An antibody Fv against an archaeal Longin domain protein

The starting design is an antibody Fv whose loops rest on helix, strand and loop residues of its target, an archaeal FUZ/MON1/HPS1 first Longin domain-containing protein. All structures and changes in binding described here come from computation, not experiment.

Target: MKVLQDIWIMHKSGIVIFHRPFIESVSPQLFGAMMSALNSFAEQLSEGGLTNFELNNKRITTFKKHNLIFVSYSSKKFNQKKVNRELEKISNKFFKLYSKEVQEYRGQIGVFSKFIDKIKDSLEEYKEVN

Starting design: VH: EVQLVESGGGLVKPGGSLKLSCTASGFSILSSHMSWVRQTPEKRLEWVAFIVRFSDTAYYPDTVKGRFTISRDNAENTLYLQMSSLKSEDTAIYYCARLYNPERNYWGLGTTLTVSS VL: DIQMTQSPSSLSASLGGRVTITCKASQDISEVVAWYQHKPGKGPRLLIHYADDLKPGIPSRFSGSGSGRDYSFSISNLEPEDVATYYCLQIYLLASFGAGTKLELK

A model of the two together, with the target as the first chain:
């Protein structure tokens, strides 16, 4: 279901290991502050739990599993259950493809960049300019 | 239009210091993993520094660790390489690069550092 | 650190010919290897990423293959513009370049 805009995957170390941007994304400075706040809350989030909140007319949904936090932006027009399902699908695909790297995370980044090709069915499309 | 423009290269004596700059346009340095890569006179390419997007976390090969520091100024959209304790083997063309996104892979034209007595 | 052993160090070939360059990684890098072309006075140019994915706009006479630790890059129907130095690069963990291969025409 094509309901997700931005997707981030952050390791508990605070490193953003995957990001799919969307053209209506927040500024890099605001995004950095938001990720820092989410990382500070990381140990308080329930394993496997979904949390959502609203910012700037968009819905932010978070999902913690093992050492990773999955974060998405979505339009408020989409049902939260659909958003939750798609974000969980993304997480399951990620762990299936990269379980070795995640379990023994050594700072790998380049290996994750092709992940975008595996999740296009969950993403809202946009025309990239520049 | 995307551009990376390096500057600050020059001639330095062994043991000296120099700071390189790389100004980006058309994309955000903060939101990108950024690297410094050098080409030696022997035409070898070597990465020398890497900084993680949205973070001050940085990585270096052993050959420069402790002597080189990568940093950025987000307000000026500029990447830096502070080099100290320079050696003759640091003589190279230094490139600012965005390596980790094949669809948005960018390199500058380089700035030359010569370390010579 | 992951080492990339690139061979040969130089090649000489005829127009219209075919050349192959190899890189061997010191460990499995899950196909996270790129091939670059570098000419004097310019920044390196990305040709292929993920072992075999040709960047849009790059001629199909460039190709790549490989898996695990062993990777190959080929240029067919050689043209004068292909004179350059070619490098493999792994970005699986940090970054490591091969030593480079200088291509000349006979």
């Amino acid at each position: 279901m094509k309901v997700l805009q931005d997707i981030w995957i952050m390791h508990k170390s605070g490193i953003v290991i995957f990001h799919r941007p969307f053209i209506e994304s927040v500024s890099p400075q605001l995004f950095g502050a938001m990720m820092s706040a989410l990382n500070s809350f990381a140990e308080q989030l329930s394993e496997g739990g979904l949390t959502n909140f609203e910012l700037n007319n968009k819905r932010i949904t978070t999902f913690k599993k093992h050492n990773l936090i999955f974060v998405s932006y979505s339009s408020k027009k989409f049902n939260q259950k659909k958003v939750n399902r798609e974000l969980e699908k993304i997480s399951n695909k990620f762990f299936k493809l990269y379980s070795k790297e995640v379990q023994e995370y050594r700072g790998q980044i380049g290996v994750f960049s092709k992940f975008i090709d595996k999740i296009k069915d969950s993403l809202e499309e946009y025309k990239e300019v520049n | 239009e995307v551009q990376l423009v390096e500057s600050g290269g020059g001639l330095v004596k062994p043991g000296g210091s120099l700071k390189l700059s790389c100004t980006a346009s058309g994309f955000s340095i903060l939101s990108s993993h950024m690297s410094w890569v050098r080409q030696t006179p022997e035409k070898r390419l070597e990465w020398v520094a890497f900084i993680v997007r949205f973070s001050d976390t940085a990585y270096y090969p052993d050959t420069v660790k402790g002597r080189f520091t990568i940093s950025r100024d987000n307000a000026e959209n500029t990447l830096y390489l502070q080099m100290s304790s320079l050696k003759s083997e640091d003589t190279a063309i230094y490139y600012c690069a965005r390596l980790y996104n094949p669809e948005r892979n960018y390199w500058g034209l380089g700035t030359t550092l010569t370390v010579s007595s | 650190d992951i080492q990339m052993t690139q061979s040969p160090s130089s090649l000489s070939a005829s127009l219209g010919g075919r050349v192959t360059i190899t890189c061997k990684a010191s460990q499995d890098i899950s196909e996270v290897v790129a091939w670059y072309q570098h000419k004097p006075g310019k920044g390196p140019r990305l040709l292929i990423h993920y072992a075999d994915d040709l960047k849009p706009g790059i001629p199909s006479r460039f190709s790549g293959s490989g898996s695990g630790r062993d990777y190959s890059f080929s240029i067919s129907n050689l043209e004068p513009e292909d004179v350059a130095t070619y490098y493999c690069l792994q970005i699986y963990l940090l970054a490591s370049f091969g030593a480079g291969t200088k291509l000349e025409l006979k």

Numbering runs sequentially along each chain, without an antibody scheme. The Fv covers two target patches. At one, heavy-chain S28, L30, S31 and F54 gather around target P28, with F54 also reaching target F31 and G32. At the other, heavy-chain H33 and F50 lie against target I109, and light-chain I91 makes a backbone hydrogen bond with target G110. Nearby, light-chain Y92 hydrogen-bonds to target E101, and light-chain D53 forms a salt bridge with target K114.

Trial 1 makes the swaps heavy-chain S28->I and light-chain Q27->W, and ranks lower than the start. Isoleucine meets target P28 as serine does, while tryptophan gives up glutamine's faint touch on target R106. The added hydrophobic bulk appears to find nothing new to cover.

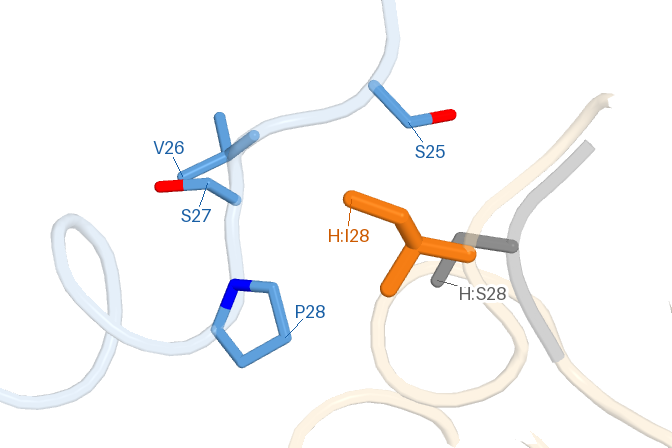
Heavy-chain S28->I near target S25 to P28, with the old side chain gray, the new one orange and the target blue. These views use one predicted model apiece and draw its polar contacts as dashes; the text counts only contacts that most of the models share.

Trial 2 pairs heavy-chain R104->K with light-chain D53->E, for a predicted loss. The lysine reaches target E128 and N130, where arginine has no lasting contact, and the glutamate keeps the salt bridge to target K114. These contacts do not explain the loss.

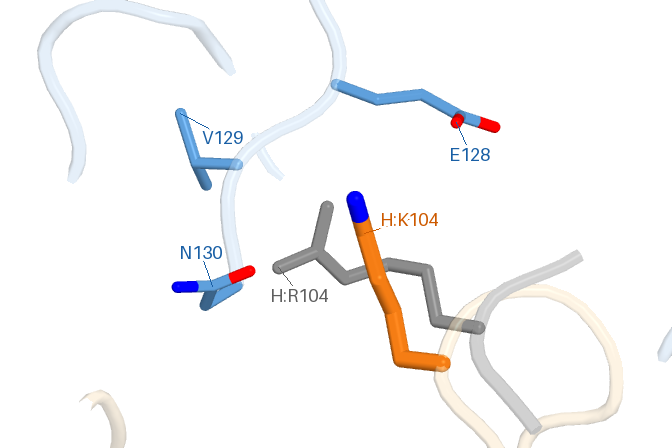
Heavy-chain R104->K with target E128, V129 and N130.

In trial 3, heavy-chain R104->K comes with light-chain L93->F, and predicted affinity is far lower. The leucine lies against target R106 and Q108, but the variant cannot be placed reliably, so its contacts are unknown. A rigid ring may fit this loop poorly.

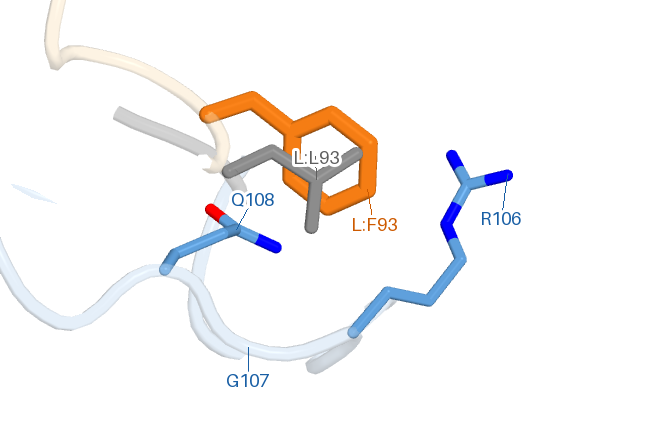
Light-chain L93->F with target R106, G107 and Q108.

Trial 4 combines heavy-chain F54->Y and light-chain I91->L, and the modelled interaction gets stronger. Tyrosine keeps the ring's contacts with target P28, F31 and G32, and leucine keeps the backbone bond to target G110. Heavy-chain Y100 now meets target I109, suggesting a subtle improvement in fit, though neither swap can be credited alone. This design becomes the current lead.

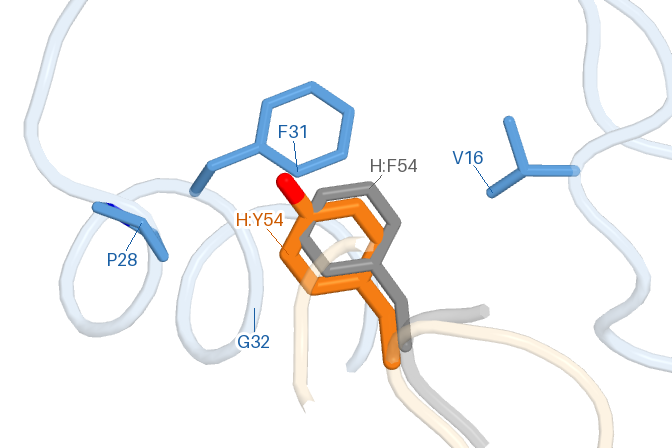
Heavy-chain F54->Y with target V16, P28, F31 and G32.

Trial 5, heavy-chain L30->I and Y54->P, brings a large predicted loss. Position 30 moves from target P28 and Q29 to F31, and proline meets target M10, I15, V16 and M35 instead of the tyrosine's partners. Heavy-chain S28 and S31 also leave target P28. Removing the ring and constraining the backbone probably reseats these loops, and new polar contacts elsewhere do not compensate.

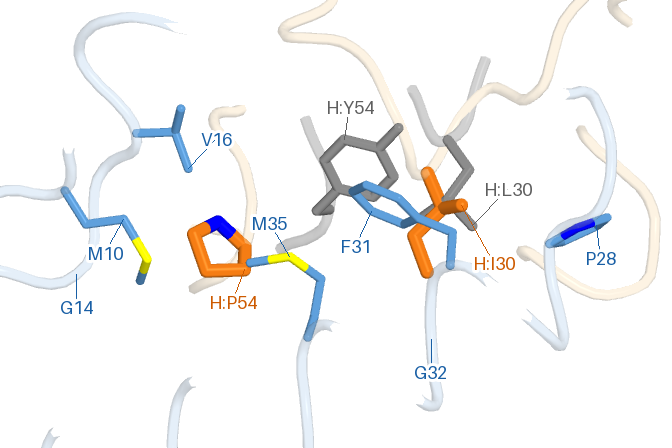
Heavy-chain Y54->P and L30->I with target M10, V16, P28, F31 and M35.

Trial 6 introduces heavy-chain L30->F and Y100->G with light-chain V33->L, and ranks higher. Phenylalanine spans target S27, P28 and F31, where leucine meets P28 and Q29. Glycine only grazes the target loop around I109, on which the tyrosine rests, and light-chain position 33 stays off the target. Heavy-chain S28, S31 and Y54 leave target P28, and Y54 settles against target V16 and H19, hydrogen-bonding to the histidine. More bulk at one patch and less at the other may permit this shift. All three swaps pass into the current lead.

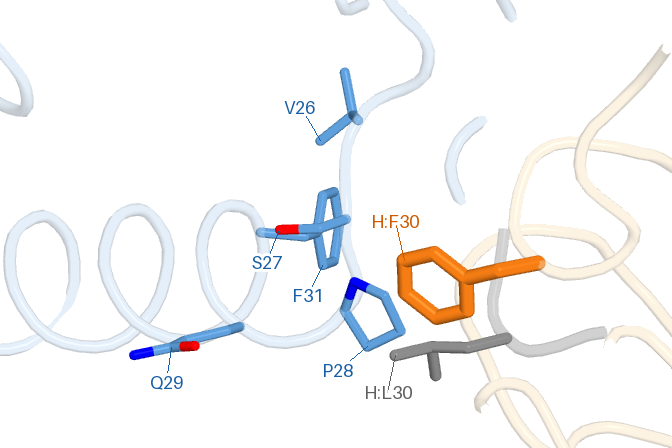
Heavy-chain L30->F with target S27, P28, Q29 and F31.

With heavy-chain F30->L and light-chain Y50->F and L94->V in trial 7, the modelled interaction gets weaker. Heavy-chain L30 retains target P28 but not S27 or F31, and heavy-chain N74 loses target P28. Light-chain F50 keeps target K114 but drops S113, while position 94 has no stable contact either way. Either the lost ring or the lost hydroxyl could be responsible.

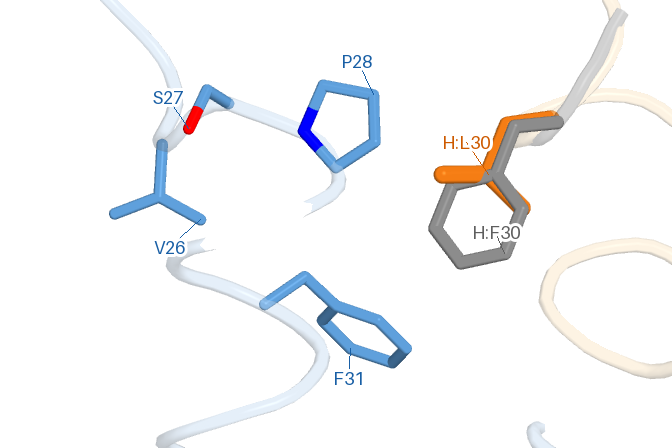
Heavy-chain F30->L with target V26, S27, P28 and F31.

Trial 8 tries heavy-chain G26->L and G100->S, and predicted affinity is lower. Neither new side chain engages the target, and the glancing contacts of G100 disappear. Heavy-chain F30 slips from target S27 and F31, and heavy-chain Y54 no longer lies against target H19. One or both glycines may allow a loop shape that positions these rings.

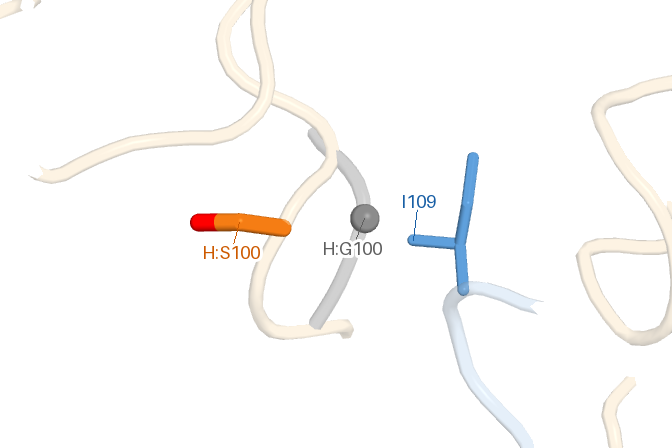
Heavy-chain G100->S with target I109.

Heavy-chain F30->V and G100->Y give a predicted loss in trial 9. Of the phenylalanine's partners, valine reaches only target P28. The tyrosine covers target I109 and G110, and other contacts form, but heavy-chain Y54 loses target V16 and H19. Gains elsewhere seem not to repay a looser hold on that patch.

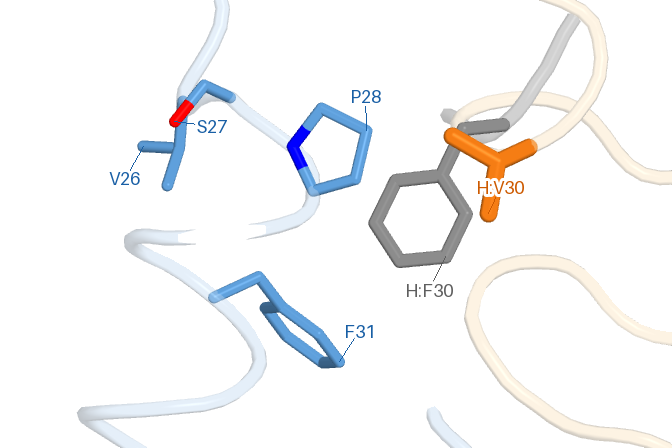
Heavy-chain F30->V with target V26, S27, P28 and F31.

Trial 10 makes heavy-chain R53->Q and R104->K, for a predicted gain. Where arginine leans on target H19, the shorter, neutral glutamine hydrogen-bonds to the backbone of target V16. Position 104 loses a faint touch on target N130. Heavy-chain Y59 gains target G107, while light-chain Y92 releases target Q108. An amide suits exposed strand backbone, making glutamine the likelier contributor, though it is not tested alone. The current lead takes both swaps.

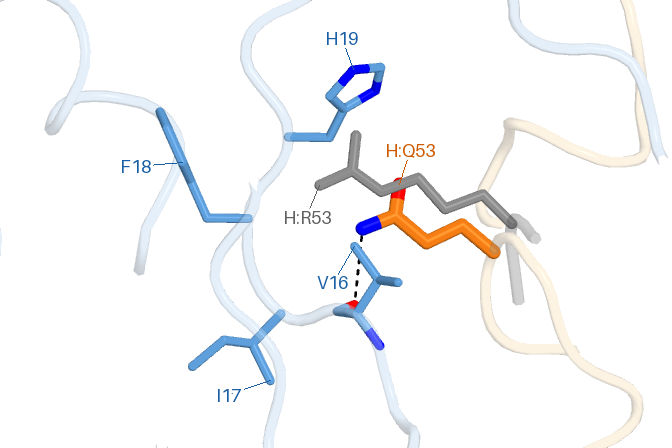
Heavy-chain R53->Q with target V16 to H19.

In trial 11, heavy-chain S31->N and E103->R leave predicted affinity about the same. Both positions acquire partners: asparagine bonds to the backbone of target V26, and arginine pairs with target D117. The salt bridge from light-chain D53 to target K114 is lost, perhaps cancelling the benefit. Neither swap is kept.

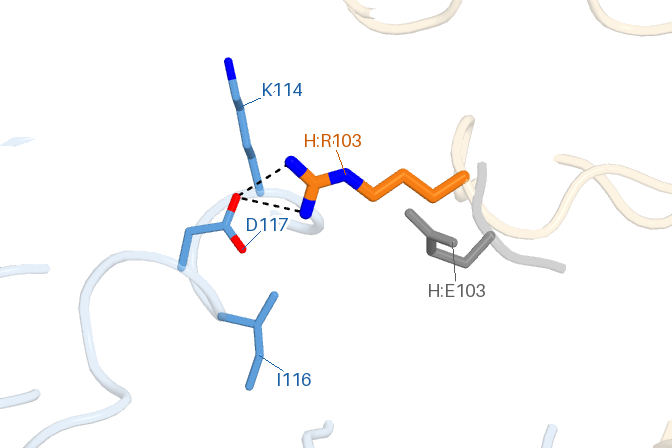
Heavy-chain E103->R with target K114, I116 and D117.

Trial 12 joins heavy-chain E103->R to light-chain K55->Q and ranks about level with the current lead, which stays. The arginine now forms a salt bridge with target E128, and light-chain position 55 remains out of contact. Such a charge pair may barely repay the cost of shedding water.

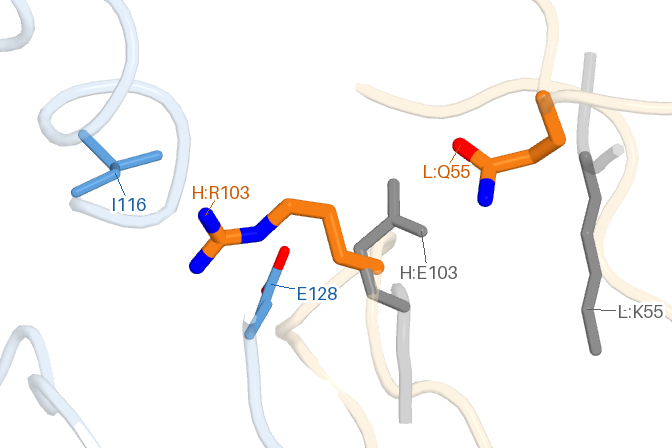
Heavy-chain E103->R and light-chain K55->Q with target I116 and E128.

Trial 13, with heavy-chain S28->R and Y59->E and light-chain Y92->L, ranks lower. Arginine reaches target S25 and S27, where serine only brushes S25. However, glutamate gives up nearly all of the tyrosine's cover of target Y105, R106 and G107, and leucine keeps target V111 but cannot hydrogen-bond to E101. Losing the tyrosines probably outweighs the added contact.

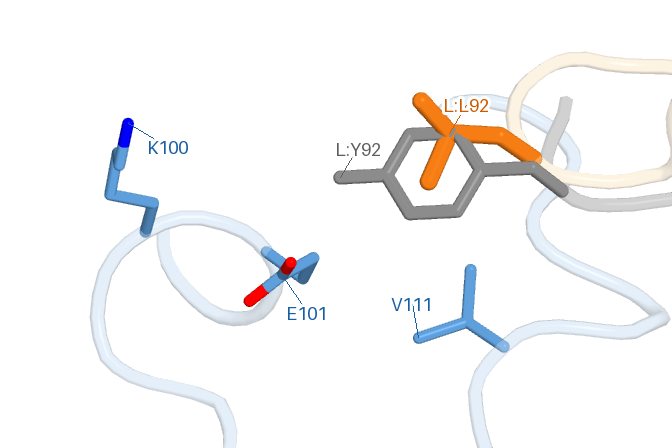
Light-chain Y92->L with target K100, E101 and V111.

After heavy-chain F50->Q and light-chain L93->M in trial 14, the modelled interaction is essentially unchanged. Glutamine still meets target I109 and methionine still meets target R106, suggesting that flexible side chains can supply similar surface here. The swaps are not carried forward.

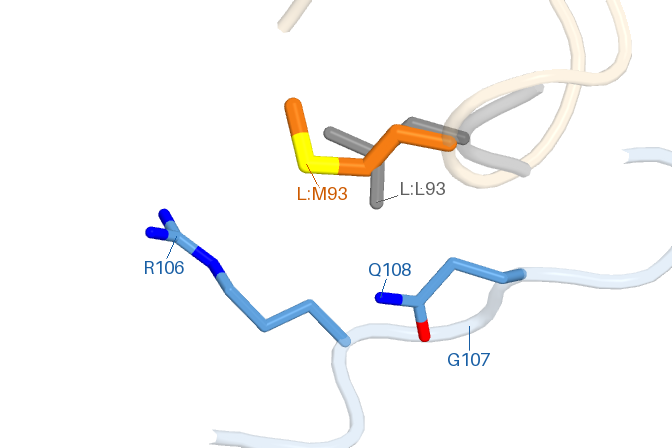
Light-chain L93->M with target R106, G107 and Q108.

Trial 15 makes heavy-chain Y54->R and G100->N, and the modelled interaction gets much weaker. Arginine keeps target F31 and the hydrogen bond to H19, but loses the ring's close fit against target W8, V16 and H19. Heavy-chain Q53 also loses its bond to target V16. Position 100 gains a backbone hydrogen bond to target S113, apparently too little to offset placing a charge in a largely nonpolar patch.

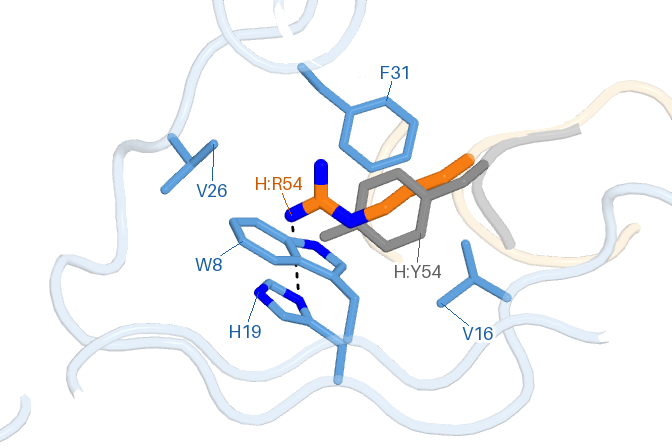
Heavy-chain Y54->R with target W8, V16, H19 and F31.

In trial 16, heavy-chain G100->Y and light-chain D53->E give a predicted loss. Tyrosine covers target I109 and G110 more fully than glycine. Glutamate preserves the salt bridge to target K114 but lies close to the like charge of target D117. Repulsion, bulk at heavy-chain position 100, or both may be the cause.

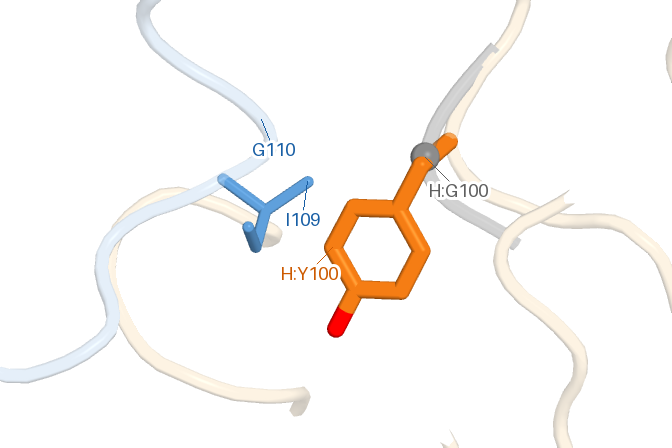
Heavy-chain G100->Y with target I109 and G110.

The best design overall is that of trial 10, which ranks far higher than the start and has a confidently predicted interface. It carries heavy-chain L30->F, R53->Q, F54->Y, Y100->G and R104->K, with light-chain V33->L and I91->L.

Final design: VH: EVQLVESGGGLVKPGGSLKLSCTASGFSIFSSHMSWVRQTPEKRLEWVAFIVQYSDTAYYPDTVKGRFTISRDNAENTLYLQMSSLKSEDTAIYYCARLGNPEKNYWGLGTTLTVSS VL: DIQMTQSPSSLSASLGGRVTITCKASQDISEVLAWYQHKPGKGPRLLIHYADDLKPGIPSRFSGSGSGRDYSFSISNLEPEDVATYYCLQLYLLASFGAGTKLELK

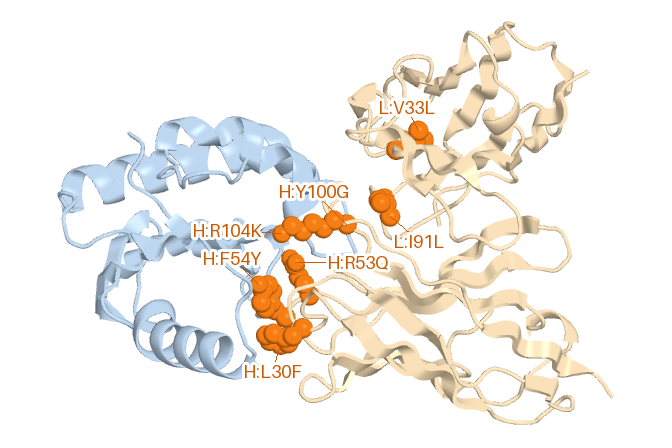
The final complex, with the target pale blue, the binder pale orange and side chains that differ from the start as orange spheres.

The predictions favor aromatic rings around target F31: phenylalanine at heavy-chain position 30 to span target S27, P28 and F31, and tyrosine at heavy-chain position 54 to cover target W8 and V16 while bonding to H19. Beside them, they favor a neutral amide at heavy-chain position 53 for the backbone of target V16. Because the swaps come in groups, each preference is an inference.

Along the target loop from Y105 to V111, the favored design keeps heavy-chain Y59 as a broad cover, heavy-chain H33 and F50 against target I109, and glycine at heavy-chain position 100. Light-chain L91 and L94 bond backbone to backbone with target G110 and G107. Light-chain Y50 and Y92 offer hydroxyls to the backbone of target V111 and to target E101, and the short acid of light-chain D53 pairs with target K114.

The predictions disfavor smaller aliphatic residues at heavy-chain position 30, proline or arginine at 54, and added side chains at 100, as well as designs with light-chain E53 or F93. Extra peripheral salt bridges bring no net predicted gain, and new contacts seem to count for little when they unseat the aromatic rings.